Nanobody design against a Planctomycetia plasmid stabilization protein

The nanobody covered a surface of the Planctomycetia plasmid stabilization protein made of aromatic and aliphatic side chains on β-strands, the loops beside them, and a helical stretch near the C-terminus. All structures and effects described here came from a structure prediction model, so real binding may differ.

Target sequence: MNGRISKRRAAERDLVDVFHYYLSKKTLKTARGFLTQAEATFERLAKMPSLGTRYHLPGRDDVEVRYMPISRFRMYIVFYRPATDGVEILRVIHGARDIESLAGLHPG

Starting nanobody: QVKLEESGGGLVQAGGSLRLSCAASGRTISDYAIGWFRQTPGKERELVAAIIHGLGITHYADSVKGRFTISRDNAKSTVYLQMNSLKPEDTAVYYCAALDLLTGAGYWGPGTQVTVSS

Co-folded model of the target and the binder:
């Protein structure tokens, strides 16, 4: 049996935000393409939950969090937890855009 | 927490090369996006290059593509910026920054001066 995919509310909001970003900045085709590749990536993770890189939570060795880039949209990183029969999607985050925004905090 | 310290800055002739290092202590940087920024007086810091450390995925500003290379050494918790074919307009204070990929907690190094003379 292929594994289940569940998504936390934050991950669902992340996906909606990225879809709207591409719809406003590119095309509907690109926005749909992102969702297609995200879903394909989630399906791969549900079949092989250990495929991603382990994220090291401070002081929480009992909690397994992993991350993996979304196919064809590799600056978008899926954070997830392996589950008994699939995966739980925690967040979908843009690695470069978030670090670039640090420049807006010049004093620090 | 992560503490960052840059090194490798200095004075170099146009056309020359420098390698900057960003050393991290405290926590491993594998779960961070690491970026090099630069700043000239009176201007905002601009992202020059970034690496998603645990994945090795890189990103460059258009102004440095083909000349600068960001890389990592997992064993040393260190990220490098190899700067080739340097130009006077590359003169700036270069800062290393780290952003926790999941939480968004950010950290800055104190900066290192790079001066490119004509």

Numbering is sequential along each chain, with no antibody scheme applied. At the start, binder CDR1 lay against the target loop around His56, CDR2 covered target Tyr67, Pro69 and Ile77, and CDR3 reached from target Tyr55 across Phe79 to the helical stretch, which the binder's framework also contacted.

Candidate 1. Leu102Gln, in CDR3, gave a large predicted loss. The leucine had rested against target Tyr55, Phe79 and Arg91, and with glutamine the binder could not be placed reliably. A polar amide probably suited this largely aromatic patch poorly.

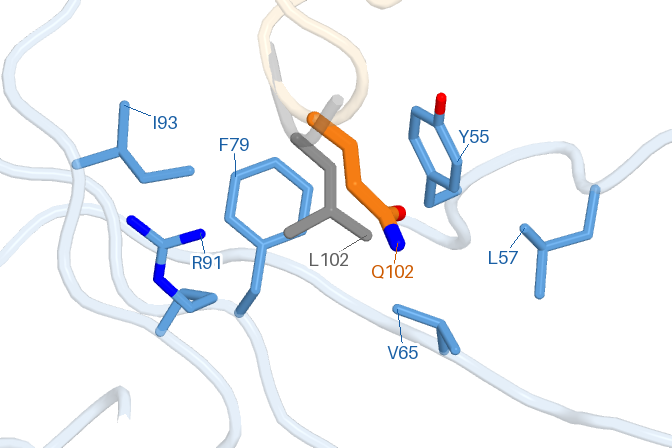
Leu102Gln near target Tyr55, Phe79 and Arg91, with the old side chain gray, the new one orange and target residues blue. In every panel, a dashed line is a polar contact in that particular model; some don't hold up in repeat predictions, and the text doesn't count them.

Candidate 2. Leu101Phe, also in CDR3, was predicted to be severely damaging. Leucine had contacted target Phe79, whereas the variant had no dependable modelled position on the target. The rigid ring may have been too bulky, but no contacts were available to confirm this.

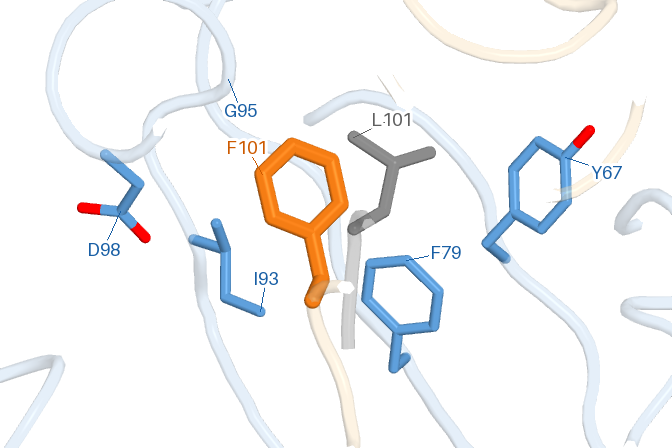
Leu101Phe with target Tyr67, Phe79, Ile93, Gly95 and Asp98.

Candidate 3. Leu99Arg, in CDR3, was expected to enhance affinity and became the best design so far. Arginine kept the leucine's contacts with target Asp98, Ile99 and Leu102, adding a salt bridge to Asp98 and hydrogen bonds to its backbone and to target Ser101. Its long stem apparently stood in for leucine while its charged tip paired with the acid.

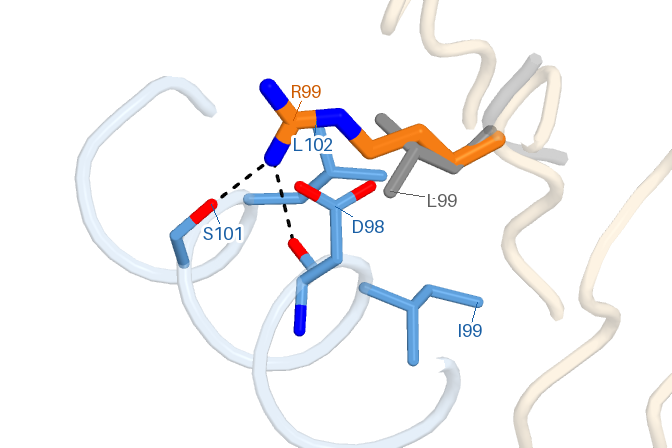
Leu99Arg beside target Asp98, Ile99, Ser101 and Leu102.

Candidate 4. Asp31Leu, in CDR1, was expected to hurt badly. Aspartate had hydrogen-bonded to target Tyr67 and the His56 backbone. Leucine stayed against target Tyr55 and Tyr67 and reached Phe79, but its side chain could form no hydrogen bonds. Binder Ser30 also switched its bond from Tyr67 to His56. The extra nonpolar contact seemed a poor exchange for the original polar network.

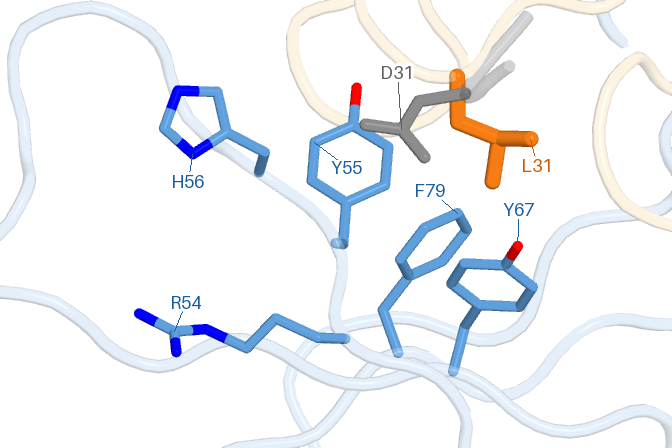
Asp31Leu with target Tyr55, His56, Tyr67 and Phe79.

Candidate 5. His53Asn in CDR2 and Thr103Leu in CDR3 together brought a predicted gain, and both were carried forward with Arg99. Neither residue at position 53 held a steady contact. Threonine had only grazed target Tyr55, while leucine lay against target Leu57 and Pro58. That hydrophobic contact was a plausible benefit, though this candidate could not separate the two substitutions.

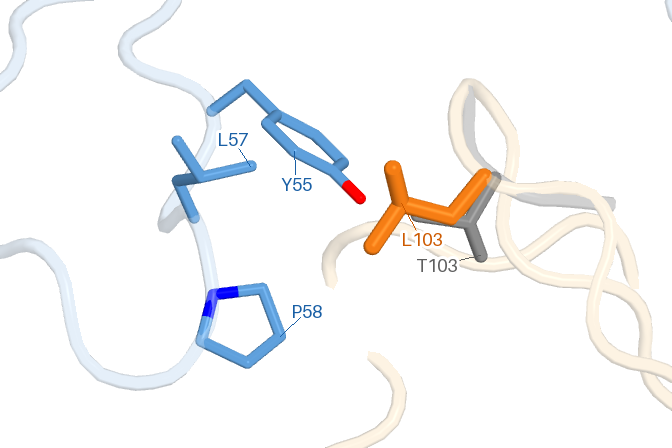
Thr103Leu near target Tyr55, Leu57 and Pro58.

Candidate 6. Arg99Lys was predicted to be harmless but no better, so arginine stayed. Lysine reproduced the packing, the hydrogen bonds and the salt bridge to target Asp98, suggesting that either long, positively charged side chain could serve.

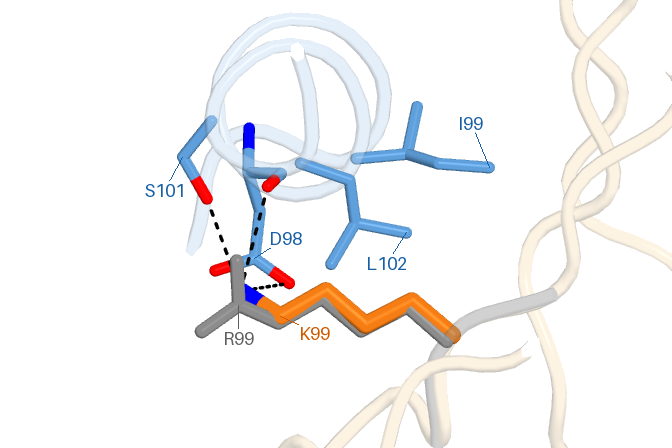
Arg99Lys beside target Asp98, Ile99, Ser101 and Leu102.

Candidate 7. Gly54Thr, in CDR2, left predicted affinity about unchanged and was not kept. Glycine had brushed target Tyr67, and threonine added only a glancing contact with target Thr53. Elsewhere, binder Asp31 gained contact with target Tyr67, while binder Leu55 lost target Ile77. There seemed to be room for a side chain here.

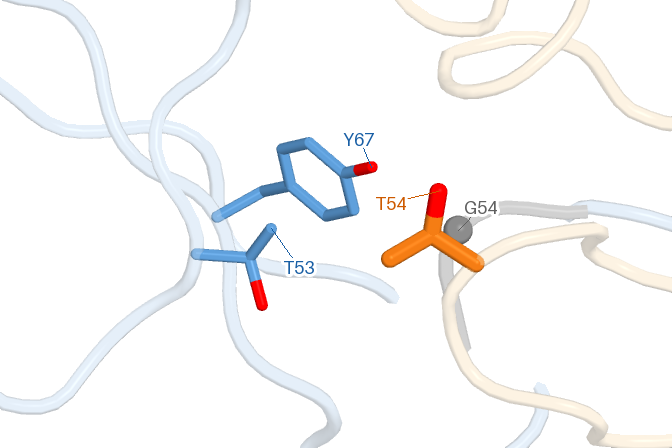
Gly54Thr near target Thr53 and Tyr67.

Candidate 8. Leu55Phe, in CDR2, was expected to reduce affinity. Both residues contacted target Tyr67 and Pro69, but the ring met target Thr53 and Met68 in place of Ile77. Branched leucine probably fitted the strand surface better, despite the ring's wider reach.

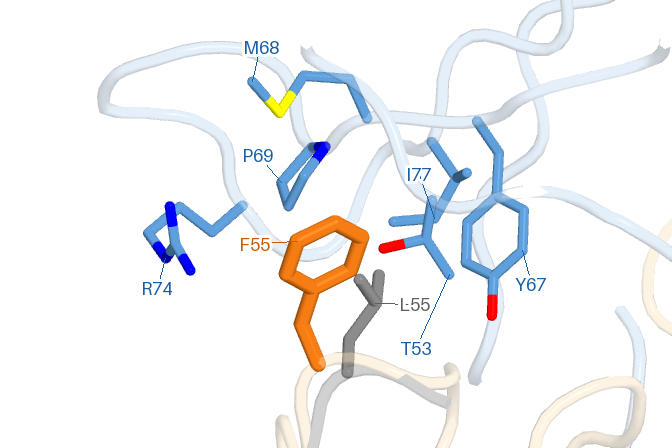
Leu55Phe with target Thr53, Tyr67, Met68, Pro69 and Ile77.

Candidate 9. Gly54Asp was predicted to be advantageous and joined the best design so far. Where glycine had made only faint contact, the aspartate's backbone hydrogen-bonded to target Tyr67. Binder Asn53 settled against that tyrosine, binder Asp31 against target His56, and binder Ile57 against target Met75. Among the losses were hydrogen bonds from Asp31 to Tyr67 and from binder Arg99 to the target Asp98 backbone. With no salt bridge from the new acid, the benefit may have come from loop shape.

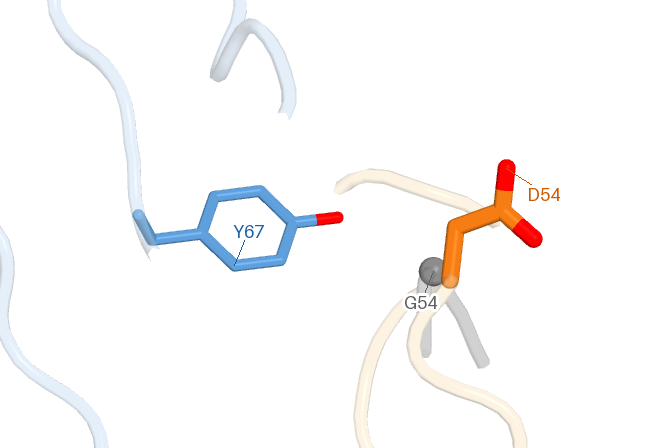
Gly54Asp beside target Tyr67.

Candidate 10. Leu103Pro led to a large predicted loss. Leucine had covered target Leu57 and Pro58, and with proline the arrangement of the complex became uncertain. Proline restricts the backbone and lacks an amide hydrogen, so it may have distorted CDR3 as well as removing that cover.

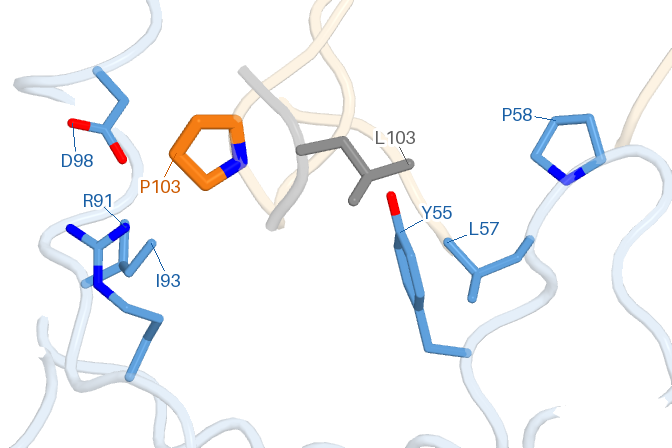
Leu103Pro with target Tyr55, Leu57, Pro58 and Arg91.

Candidate 11. Ile52Leu, in CDR2, was predicted to be tolerated, without a gain, and isoleucine was retained. Leucine kept the contact with target Gly95 but lost Ile77, while binder His59 picked up target Met75. The exact branching of this side chain appeared to matter little.

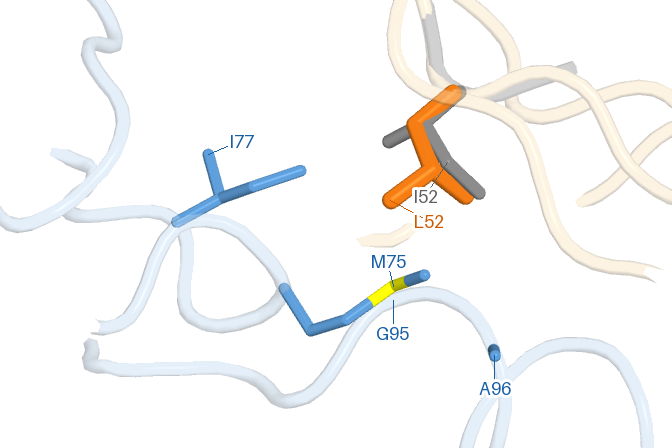
Ile52Leu near target Met75, Ile77, Gly95 and Ala96.

Candidate 12. Ala33Ser, in CDR1, was predicted to be harmful. Alanine's methyl group had sat against target Ile99, which serine hardly reached, although binder Leu47 gained contact there. A hydroxyl was probably a poor neighbor for this nonpolar side chain.

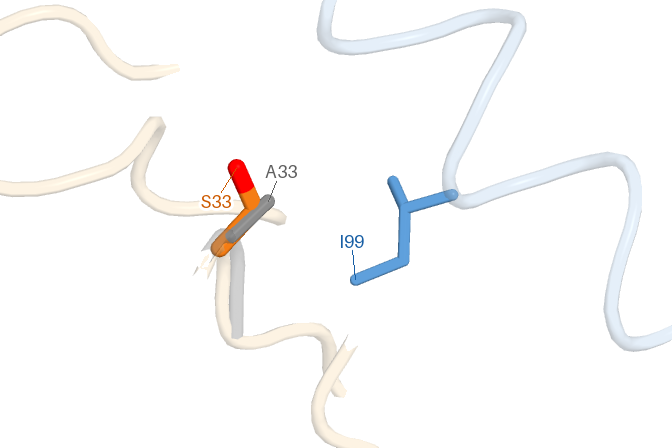
Ala33Ser beside target Ile99.

Candidate 13. Asn53Leu was expected to reduce affinity sharply. Asparagine had leaned on target Tyr67, whereas leucine found no steady partner, and the backbones of binder Ser30 and Asp54 lost their hydrogen bonds to that tyrosine. Bonds regained by binder Asp31 and Arg99 did not compensate. Asparagine may have helped arrange CDR1 and CDR2 around Tyr67.

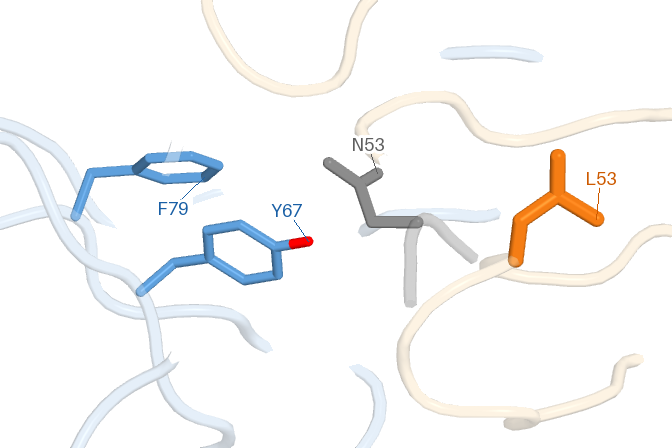
Asn53Leu near target Tyr67 and Phe79.

Candidate 14. Asn53His, a return to the starting residue, produced a predicted loss. Histidine kept contact with target Tyr67 and added Phe79, but the backbone bond from binder Asp54 to Tyr67 disappeared, as it had with leucine. This isolated a preference for asparagine, at least with Asp54 present, perhaps because it allowed that bond to form.

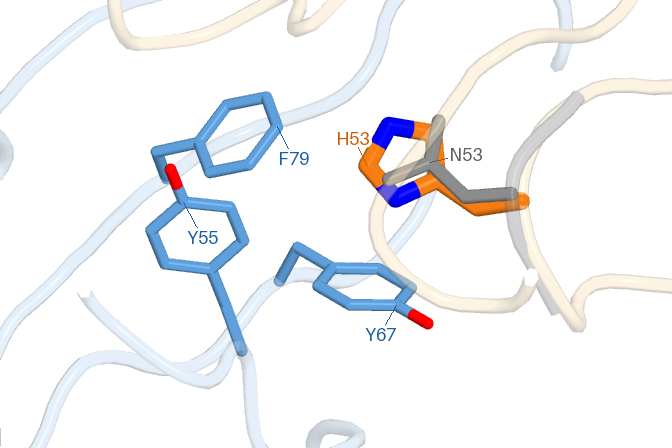
Asn53His with target Tyr55, Tyr67 and Phe79.

Candidate 15. Ala50Tyr and Ile57Arg, both in CDR2, were together predicted to be very damaging. Tyrosine pressed against target Ala96 and Ile99, where alanine had only skimmed Ile99. Arginine kept target Met75 but lost the isoleucine's contacts with target Pro69 and Arg74, and binder Asp54 lost its bond to target Tyr67. Crowding by tyrosine or repulsion from Arg74 could have contributed, but neither substitution was tried alone.

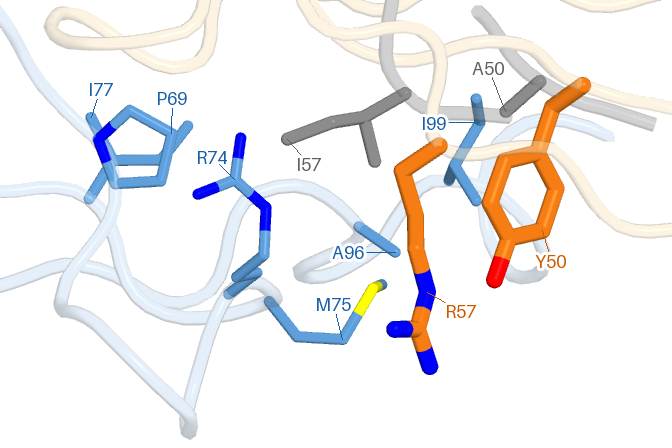
Ala50Tyr and Ile57Arg with target Pro69, Arg74, Met75, Ala96 and Ile99.

Candidate 16. Leu101Phe, now made on the best design so far, was expected to hurt. Both side chains contacted target Phe79, Ile93, Gly95 and Asp98, so the local contacts did not explain the result. However, binder Asp31, Ala33 and Leu102 lost contact with target Tyr55, Ile99 and Arg91, respectively, suggesting that the larger ring displaced other parts of the interface.

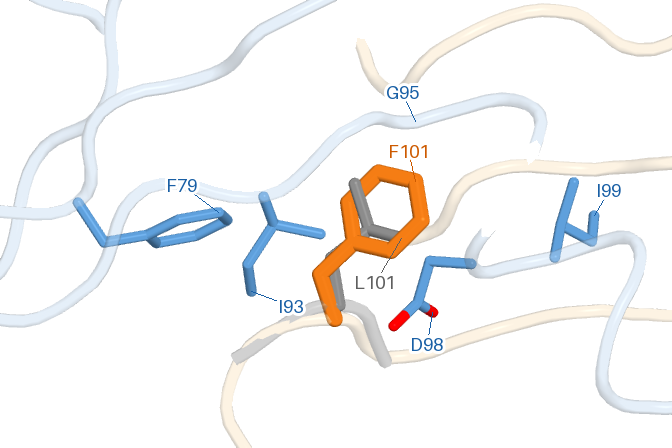
Leu101Phe among target Phe79, Ile93, Gly95, Asp98 and Ile99.

Candidate 17. Arg99Phe came with a predicted loss. Phenylalanine stayed against target Ile99 and Leu102 but gave up both the contact and the salt bridge with target Asp98. Taken with the results for leucine and lysine, this pointed to positive charge as the useful feature.

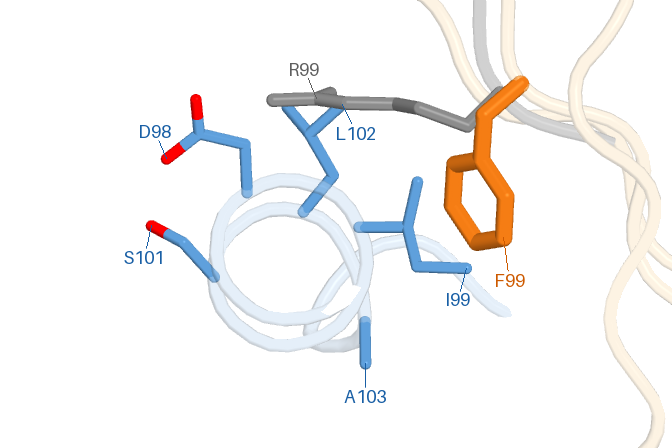
Arg99Phe beside target Asp98, Ile99, Ser101 and Leu102.

The best design overall was candidate 9, which carried His53Asn, Gly54Asp, Leu99Arg and Thr103Leu. It represented a large predicted gain over the starting nanobody, and its interface was modelled with confidence.

Final nanobody: QVKLEESGGGLVQAGGSLRLSCAASGRTISDYAIGWFRQTPGKERELVAAIINDLGITHYADSVKGRFTISRDNAKSTVYLQMNSLKPEDTAVYYCAARDLLLGAGYWGPGTQVTVSS

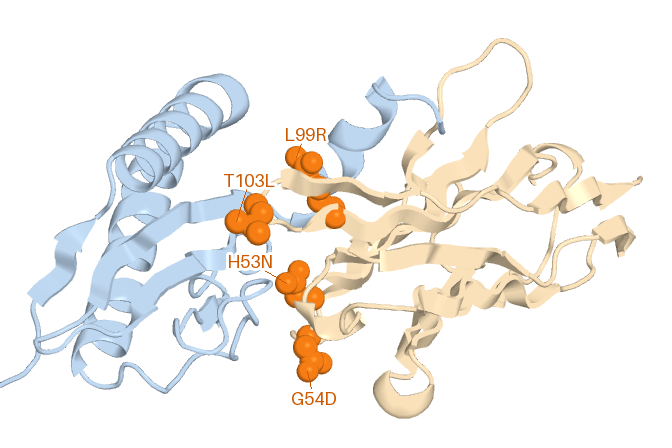
The final complex, with the target pale blue, the binder pale orange and the side chains that differ from the start as orange spheres.

For this target, the predictions favored a CDR3 combining charge with aliphatic packing: arginine or lysine at binder position 99 to pair with target Asp98, and leucines at 101, 102 and 103 to cover the surface from target Ile93 and Phe79 to Tyr55, Leu57 and Pro58. In CDR2 they favored Asn53, Asp54 and Leu55 around target Tyr67, with isoleucine or leucine at binder position 52. In CDR1 they favored Asp31 for hydrogen bonding to target His56, and small, nonpolar Ala33 against target Ile99.

They weighed against phenylalanine at binder positions 55, 99 and 101, serine at 33, glutamine at 102, proline at 103, leucine at 31 or 53, histidine at 53, and the pairing of Tyr50 with Arg57. Added hydrophobic contact was not expected to help where it cost the hydrogen bonds around target His56 and Tyr67.